Interviewer: How does a binder grip a helical surface where acidic and basic side chains sit among hydrophobic ones? That is the problem posed by this four helix bundle protein from the Bacteroidota/Chlorobiota group.

Its sequence is: MDFREARELFEELSRTRQQELLADLIESAVRYARIRANWYLADPEGRREMEELRTRAHNALIDNFNILARNMRKEGEDIGWWQRLGQNRQRIGDFACYIHCILGLKAG

The starting nanobody is: EVQLQASGGGLVQAGGSLRLSCAASGSAFTIKAMAWYRQSPGKERELVAKSRIVYSDYADSVKGRFTISNDAAKNTVDLQMNSLKPEDTAVYYCNADYYDDYSPSDEPSSVWGQGTQVTVSS

This is the structural model for those sequences.
């Protein structure tokens, strides 16, 4: 996934009527993106200490994607964006990091 | 340890406007939400407006008159208060829910700014 693909996908997703679920997803994406960035910067001991947190944040992100997609489908909204992600753990994580970038959030 | 610096406030006549601003500073943190609360004498502190990244919520008493906005790049939140009424007189507090980027906790931390007096005269 490149940045252009991610921006188009995020714009499509942002049009959902499920705005509270979208907010939940975005919060989990931002949280995951920050943890992953810190994990990459850490030494081996730091990575071991953060592994459980990183895994939980990644799982929470995936759960929020599934919840949003399910509710969009129930309400008759297109979920082609979810099919294009292919329920791929790595692609979902990469998309979360692109969301952080798209929103212009300050890295701490 | 995130710190909040609030500014704005003062004395204004009914029907007037004020803009409050709050900035979060610190190291290695992620803002989950920023909010404004107010407290009048003899009453409990109440939520006025809350800004999540893509979602804002307001107390019924201020809807249509107050607007909360955020600048995520600067970690600031502003409260534009229009059509002010004497009943808006209170000490206003900013609040932030945030994550420490290196903490193993799933729970956000909460921090409060200093209060700023808003007085609306008849």
């Amino acid at each position: 996934m490149d940045f252009r693909e991610a921006r188009e996908l995020f714009e499509e997703l942002s049009r959902t009527r499920q705005q509270e679920l979208l907010a939940d997803l975005i919060e989990s994406a931002v949280r995951y993106a920050r943890i992953r960035a810190n994990w990459y910067l850490a030494d081996p001991e730091g990575r071991r200490e953060m592994e459980e947190l990183r895994t939980r944040a990644h799982n929470a992100l995936i759960d929020n994607f599934n919840i949003l997609a399910r509710n969009m489908r129930k309400e008759g909204e297109d979920i082609g964006w979810w099919q294009r992600l292919g329920q791929n753990r790595q692609r979902i994580g990469d998309f979360a990091c692109y969301i952080h970038c798209i929103l212009g959030l300050k890295a701490g | 340890e995130v710190q909040l610096q609030a500014s704005g406030g003062g004395l204004v006549q009914a029907g007037g406007s004020l803009r409050l601003s709050c900035a979060a500073s610190g190291s290695a943190f992620t803002i989950k939400a920023m909010a404004w609360y107010r407290q009048s004498p003899g009453k409990e502190r109440e939520l006025v407006a809350k800004s999540r990244i893509v979602y804002s919520d307001y107390a019924d008493s201020v809807k249509g008159r107050f607007t909360i906005s955020n600048d995520a790049a600067k970690n600031t939140v502003d409260l534009q208060m229009n059509s002010l009424k004497p009943e808006d007189t209170a000490v206003y507090y900013c609040n932030a829910d945030y994550y420490d980027d290196y903490s193993p906790s799933d729970e956000p931390s909460s921090v409060w700014g200093q209060g700023t007096q808003v007085t609306v005269s008849s």

Designer: Burying a charge costs water contacts, so both charge and shape matter. All structures and outcomes here are computed predictions, not laboratory measurements. Numbering runs sequentially along each chain, without an antibody scheme.

Interviewer: The first trial combines p.Val54Glu in CDR2 with p.Asp101Thr in CDR3. What do the original residues do?

Designer: Val54 rests against target Ala23 and Ile26, while Asp101 forms a salt bridge with target Arg34 and a backbone hydrogen bond with target Asn38. Predicted affinity falls sharply, and no reliable pose emerges. Putting a charge on a hydrophobic patch and removing a charge pair could each be responsible.

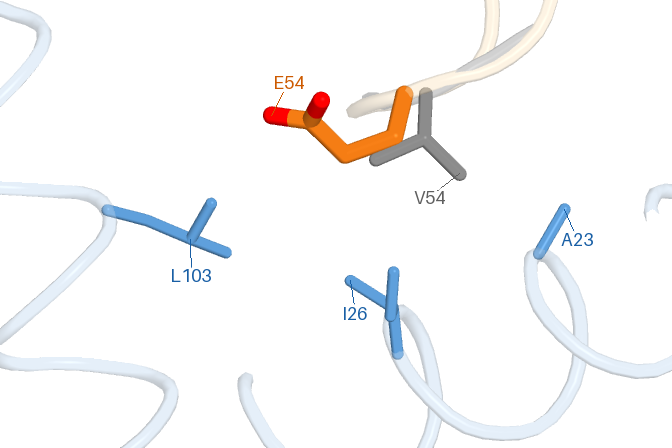
Binder p.Val54Glu near target Ala23, Ile26 and Leu103, with the old side chain gray, the new one orange and target residues blue. Each close-up shows one of several predicted models, with close polar atoms joined by dashes; some don't hold up in repeat predictions, and the text doesn't count them.

Interviewer: What about p.Pro104Leu with p.Asp106Tyr, both in CDR3?

Designer: Both original residues engage target Arg56, Pro104 through a backbone hydrogen bond and Asp106 through a salt bridge. The calculation favors the pair, which becomes the incumbent. Leu104 lies against target Glu49 and Met50. Tyr106 covers target Leu53, Arg56 and Ala57, and makes a backbone hydrogen bond with target Arg31. Binder Glu107 takes over the salt bridge, although binder Tyr102 leaves target Asn38. The loop probably gains by burying more nonpolar surface while keeping the arginine paired.

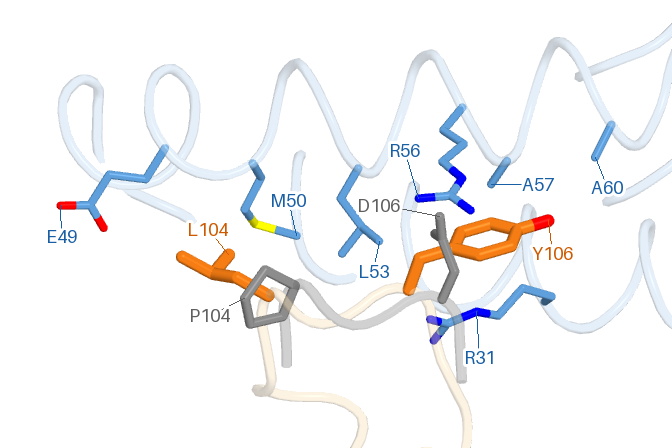
Binder p.Pro104Leu and p.Asp106Tyr with target Arg31, Glu49, Met50, Leu53, Arg56, Ala57 and Ala60.

Interviewer: And p.Ala28Gly in CDR1 with p.Tyr106Pro?

Designer: Ala28 only grazes target Gly108, whereas Tyr106 has the broad contact just described. The modelled interaction gets weaker. Neither new residue holds a lasting contact, and binder Phe29 loses target Gly108. Binder Tyr102 reaches target Asn38 and Met50, but that apparently cannot make up for the missing ring or a more flexible CDR1.

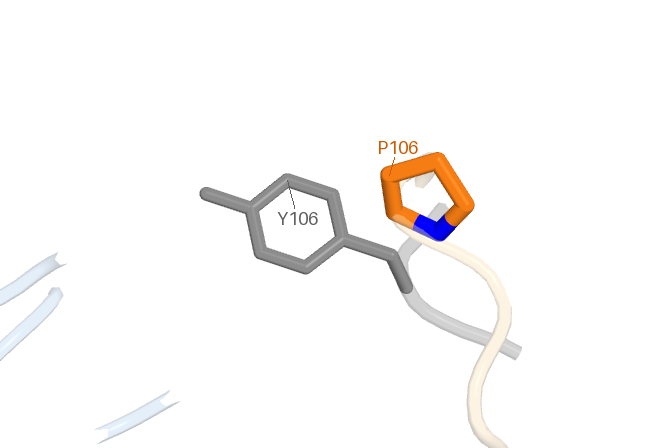
Binder p.Tyr106Pro, with the old binder laid onto the new pose and no target residue near enough to draw.

Interviewer: How do p.Tyr99Leu and p.Ser103Lys fare in CDR3?

Designer: Tyr99 leans on target Arg31, and Ser103 brushes target Leu53. This variant scores far below the incumbent, with no dependable placement. Leucine lacks the flat ring that suits an arginine, and lysine adds charge near a hydrophobic residue, so either may contribute.

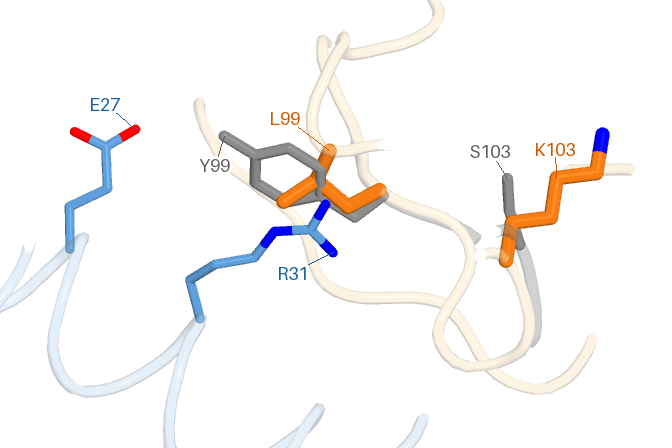
Binder p.Tyr99Leu and p.Ser103Lys laid onto the earlier pose, with target Glu27 and Arg31.

Interviewer: Suppose the changes are p.Thr30Asp in CDR1 and p.Leu104Phe.

Designer: Thr30 touches and hydrogen-bonds to target Arg34, and Leu104 meets target Glu49 and Met50. The calculation strongly disfavors this pair. Asp30 gains a salt bridge with that arginine and Phe104 keeps the leucine's partners. However, binder Phe29 loses its backbone hydrogen bonds with target Arg34 and Gly108, and binder Asp57 approaches the like charge of target Glu20. The new bridge may not repay that disturbance.

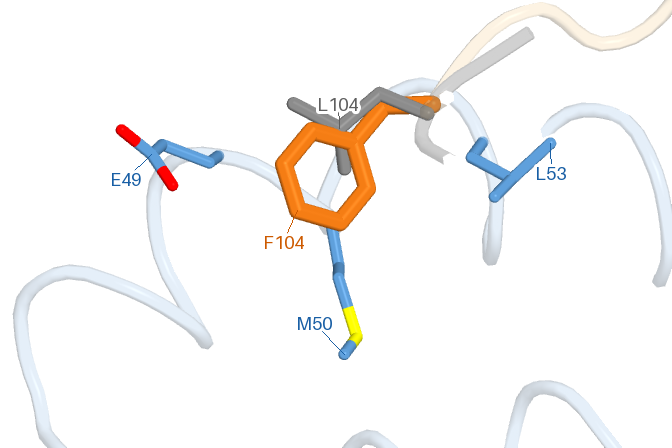
Binder p.Leu104Phe beside target Glu49, Met50 and Leu53.

Interviewer: What happens with p.Ala28Ser and p.Ser103Asp?

Designer: Both sit at the margins, Ala28 by target Gly108 and Ser103 by target Leu53. Predicted affinity falls steeply. Ser28 gains a backbone hydrogen bond with target Gly108, while Asp103 just skims target Arg31 and Leu53. Binder Asp101 and Ser105 lose their backbone hydrogen bonds, and Leu104 shifts from target Glu49 toward Leu53. That suggests a costly rearrangement of CDR3.

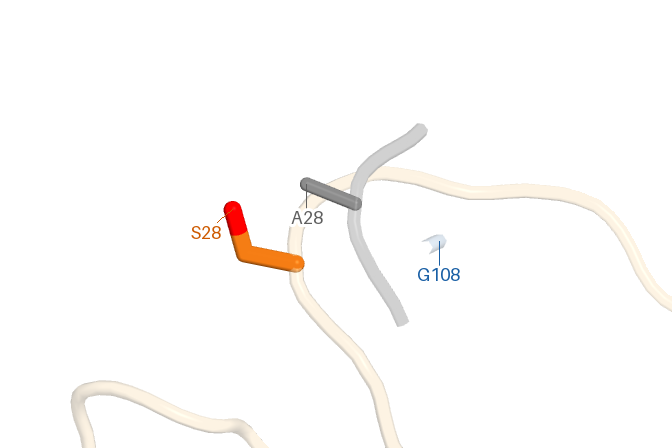
Binder p.Ala28Ser beside target Gly108.

Interviewer: Consider p.Thr30Val together with p.Tyr55Trp in CDR2.

Designer: Thr30 has its hydrogen bond to target Arg34, and Tyr55 lies against target Glu20. The modelled interaction gets stronger, making this the incumbent. Binder Val30 touches the target's own Val30 and Arg34, while Trp55 spans target Gln19 and Glu20. Binder Ile53 trades target Val30 for Leu103, and binder Phe29 lets go of target Gly108. Valine resembles threonine without its hydroxyl, so better nonpolar contact is plausible, though the larger ring could also help.

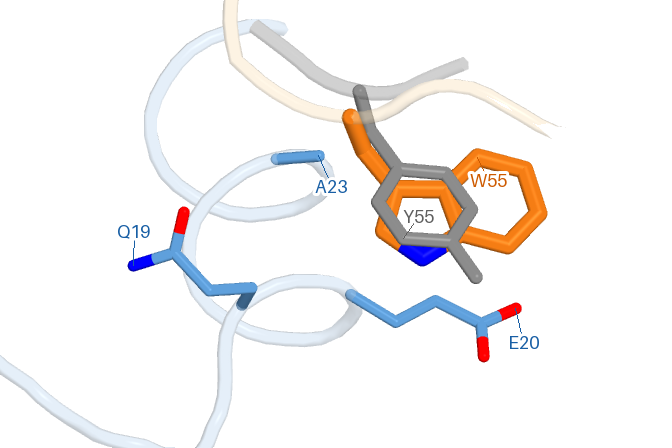
Binder p.Tyr55Trp with target Gln19, Glu20 and Ala23.

Interviewer: What of p.Trp55Tyr, a reversal, alongside p.Tyr102Arg in CDR3?

Designer: Trp55 covers target Gln19 and Glu20, and Tyr102 has no persistent partner. The variant scores above the incumbent and replaces it. Tyr55 keeps the same neighbors, so tryptophan seems unnecessary for reaching them. Arg102 finds no stable partner either, leaving the gain unexplained by contacts.

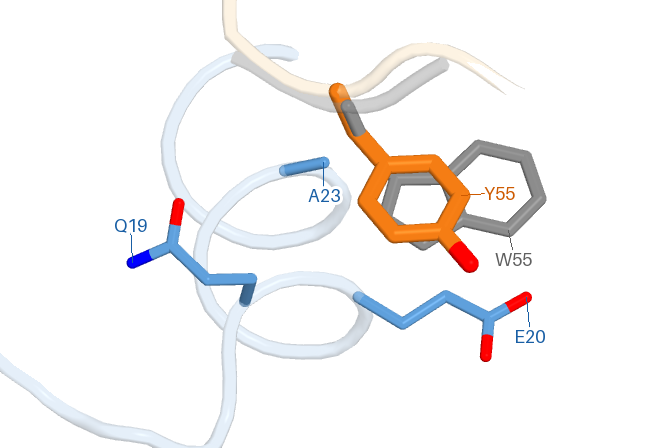
Binder p.Trp55Tyr with target Gln19, Glu20 and Ala23.

Interviewer: Take p.Arg52Leu in CDR2 with p.Tyr99Met.

Designer: Arg52 touches target Ala23 and forms salt bridges with target Asp24 and Glu27. Tyr99 now hydrogen-bonds to that glutamate while leaning on target Arg31. Predicted affinity drops heavily, and the pose is uncertain. Neither replacement can supply those polar interactions, which probably leaves the acidic patch poorly matched.

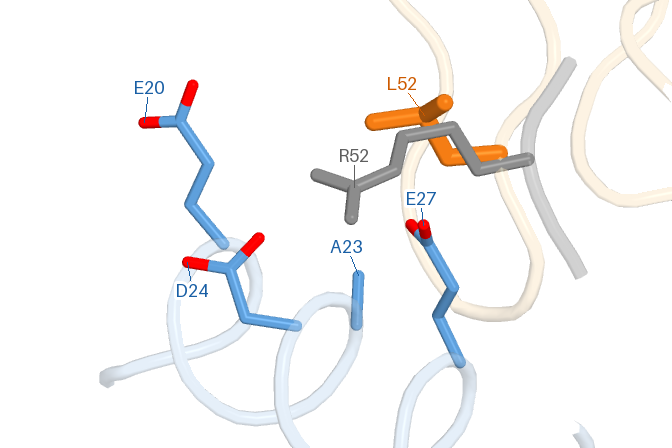
Binder p.Arg52Leu laid onto the earlier pose, with target Glu20, Ala23, Asp24 and Glu27.

Interviewer: How about p.Tyr99Leu paired with p.Tyr106Asp?

Designer: Tyr99 engages target Glu27 and Arg31, while Tyr106 covers target Leu53, Arg56 and Ala57. The pair is heavily disfavored by the calculation and yields no trustworthy complex. Removing both rings likely strips much of CDR3's contact surface.

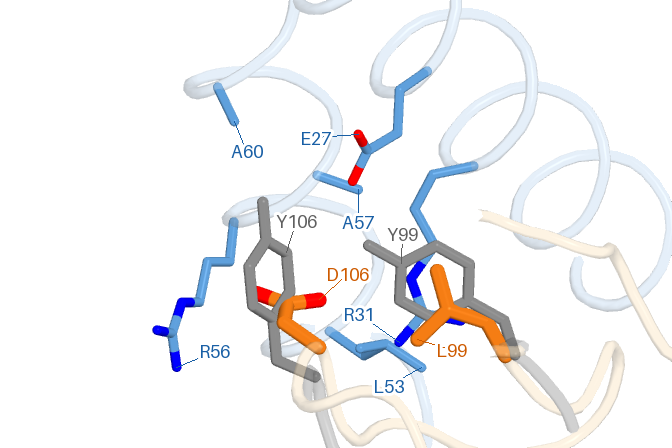
Binder p.Tyr99Leu and p.Tyr106Asp laid onto the earlier pose, with target Glu27, Arg31, Leu53, Arg56, Ala57 and Ala60.

Interviewer: And if p.Tyr106Asp comes with p.Val54Glu?

Designer: Tyr106 has those same partners, and Val54 nestles among target Leu22, Ala23 and Ile26. The modelled interaction gets much weaker. Asp106 regains its salt bridge with target Arg56 but loses the ring's other contacts, and Glu54 retains only target Ile26. The binder's Val30 also parts from the target's Val30. A charge pair seems a poor exchange for so much nonpolar contact.

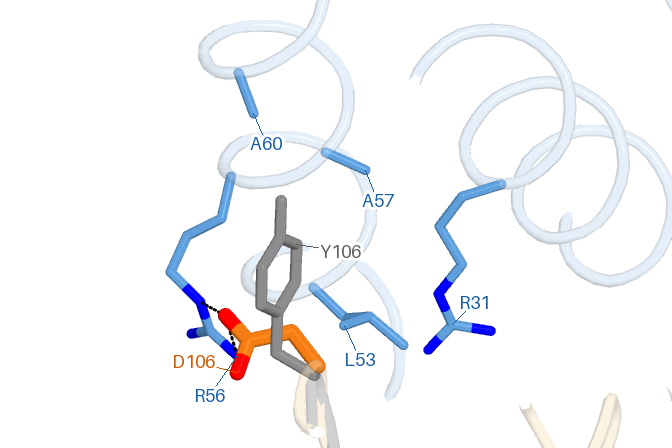
Binder p.Tyr106Asp with target Arg31, Leu53, Arg56, Ala57 and Ala60.

Interviewer: What does p.Val54Ile do with p.Tyr99Arg?

Designer: Val54 occupies that hydrophobic patch, and Tyr99 links target Glu27 and Arg31. The result scores well below the incumbent. Ile54 keeps the valine's partners, and Arg99 forms a salt bridge with target Glu27. But binder Lys32 and Arg52 both lose their bridges to that glutamate, with Arg52 gaining one to target Glu20. The added arginine may be competing for an acid that is already paired, though the bulkier isoleucine cannot be ruled out.

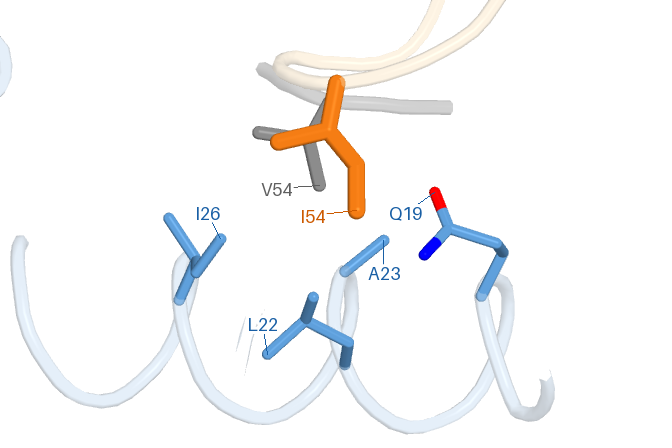
Binder p.Val54Ile with target Gln19, Leu22, Ala23 and Ile26.

Interviewer: Where do p.Tyr99Phe and p.Asp101Phe lead?

Designer: Tyr99 offers its hydroxyl to target Glu27, and Asp101 holds target Arg34 and Asn38. Predicted affinity falls a long way, without a credible pose. A ring survives at position 99, but the hydroxyl and the neighboring carboxylate vanish together, so their roles cannot be separated.

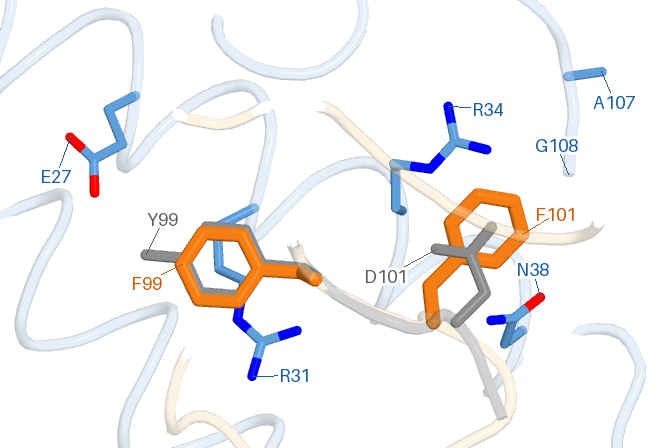
Binder p.Tyr99Phe and p.Asp101Phe laid onto the earlier pose, with target Glu27, Arg31, Arg34, Asn38, Ala107 and Gly108.

Interviewer: What about p.Val30Ile with p.Ile53Thr in CDR2?

Designer: Binder Val30 touches target Val30 and Arg34, and Ile53 touches target Ile26 and Leu103. The calculation disfavors these changes by a wide margin. Ile30 keeps the same partners, but binder Phe29 loses its backbone hydrogen bond with target Arg34. Thr53 no longer reaches target Leu103. Extra bulk may nudge CDR1 aside, while the smaller, polar threonine probably covers its patch less well.

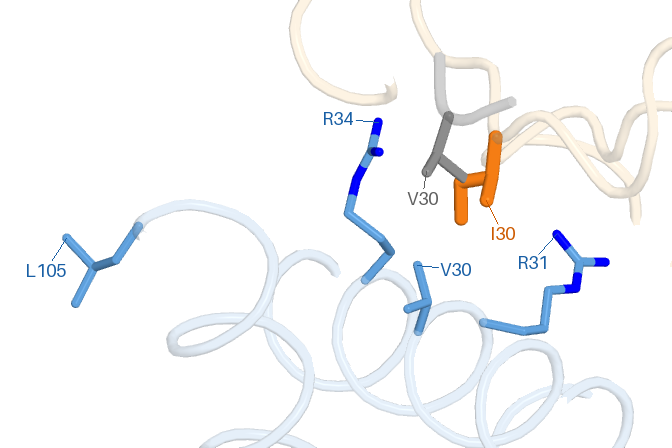
Binder p.Val30Ile with target Val30, Arg31, Arg34 and Leu105.

Interviewer: How does the site take p.Tyr99Glu and p.Asp101Arg?

Designer: Tyr99 bonds to target Glu27, and Asp101 pairs with target Arg34. The modelled interaction becomes far weaker, with no convincing arrangement. In the incumbent's pose, each replacement would face a like charge, so repulsion is a reasonable inference.

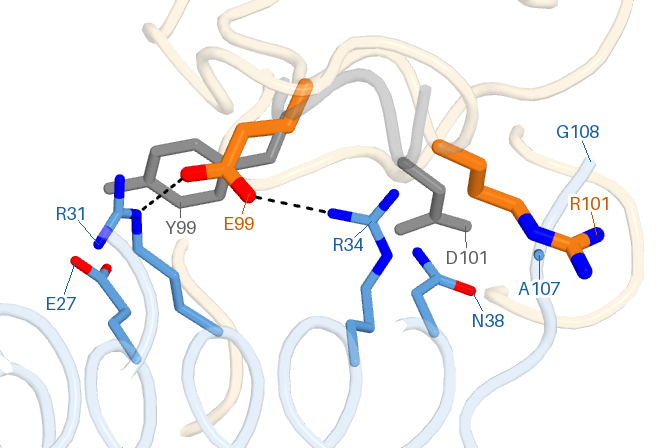
Binder p.Tyr99Glu and p.Asp101Arg with target Glu27, Arg31, Arg34, Asn38, Ala107 and Gly108.

Interviewer: And p.Tyr55Asn with p.Asp101Ser?

Designer: Tyr55 lies across target Gln19 and Glu20, while Asp101 engages target Arg34 and Asn38. This pair scores far below the incumbent, and its position on the target is unresolved. Small neutral side chains presumably replace neither the ring's surface nor the aspartate's charge.

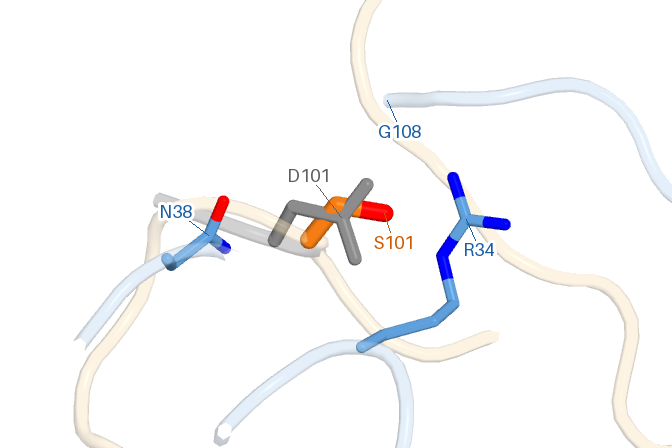
Binder p.Asp101Ser laid onto the earlier pose, with target Arg34, Asn38 and Gly108.

Interviewer: Which design comes out best overall?

Designer: The one carrying p.Thr30Val, p.Tyr102Arg, p.Pro104Leu and p.Asp106Tyr, with Tyr55 restored. Its predicted affinity is far above that of the starting nanobody, and its interface is modelled with confidence.

Its sequence is: EVQLQASGGGLVQAGGSLRLSCAASGSAFVIKAMAWYRQSPGKERELVAKSRIVYSDYADSVKGRFTISNDAAKNTVDLQMNSLKPEDTAVYYCNADYYDDRSLSYEPSSVWGQGTQVTVSS

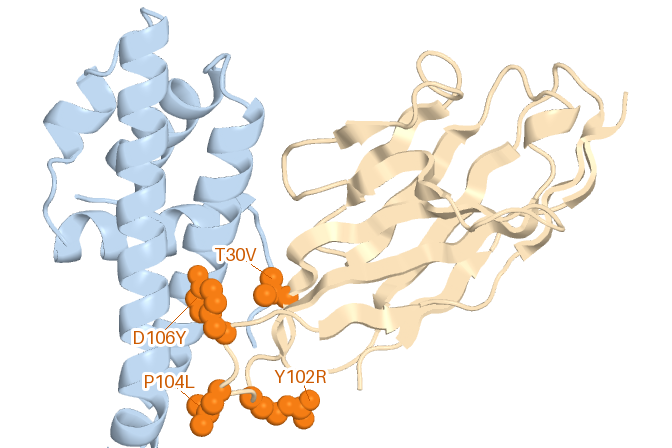
The whole final complex, with the target pale blue, the binder pale orange and side chains that differ from the start as orange spheres.

Interviewer: So what does this target want from a binder?

Designer: The predictions favor hydrophobic contact flanked by matched charges, although paired changes leave individual contributions uncertain. Binder Val30, Ile53 and Val54 suit the nonpolar surface formed by target Leu22, Ala23, Ile26, Val30 and Leu103, with an aromatic ring at binder position 55 over target Gln19 and Glu20. Binder Leu104 and Tyr106 cover the stretch from target Glu49 to Ala57.

For the charges, the predictions favor binder Lys32 and Arg52 facing the acidic patch of target Asp24 and Glu27, binder Tyr99 between target Glu27 and Arg31, and binder Asp101 against target Arg34. Every variant replacing Tyr99 or Asp101 is strongly disfavored. The calculations also argue against putting acids on the hydrophobic patches, shrinking the contacting rings, or adding a salt bridge at the expense of existing contacts.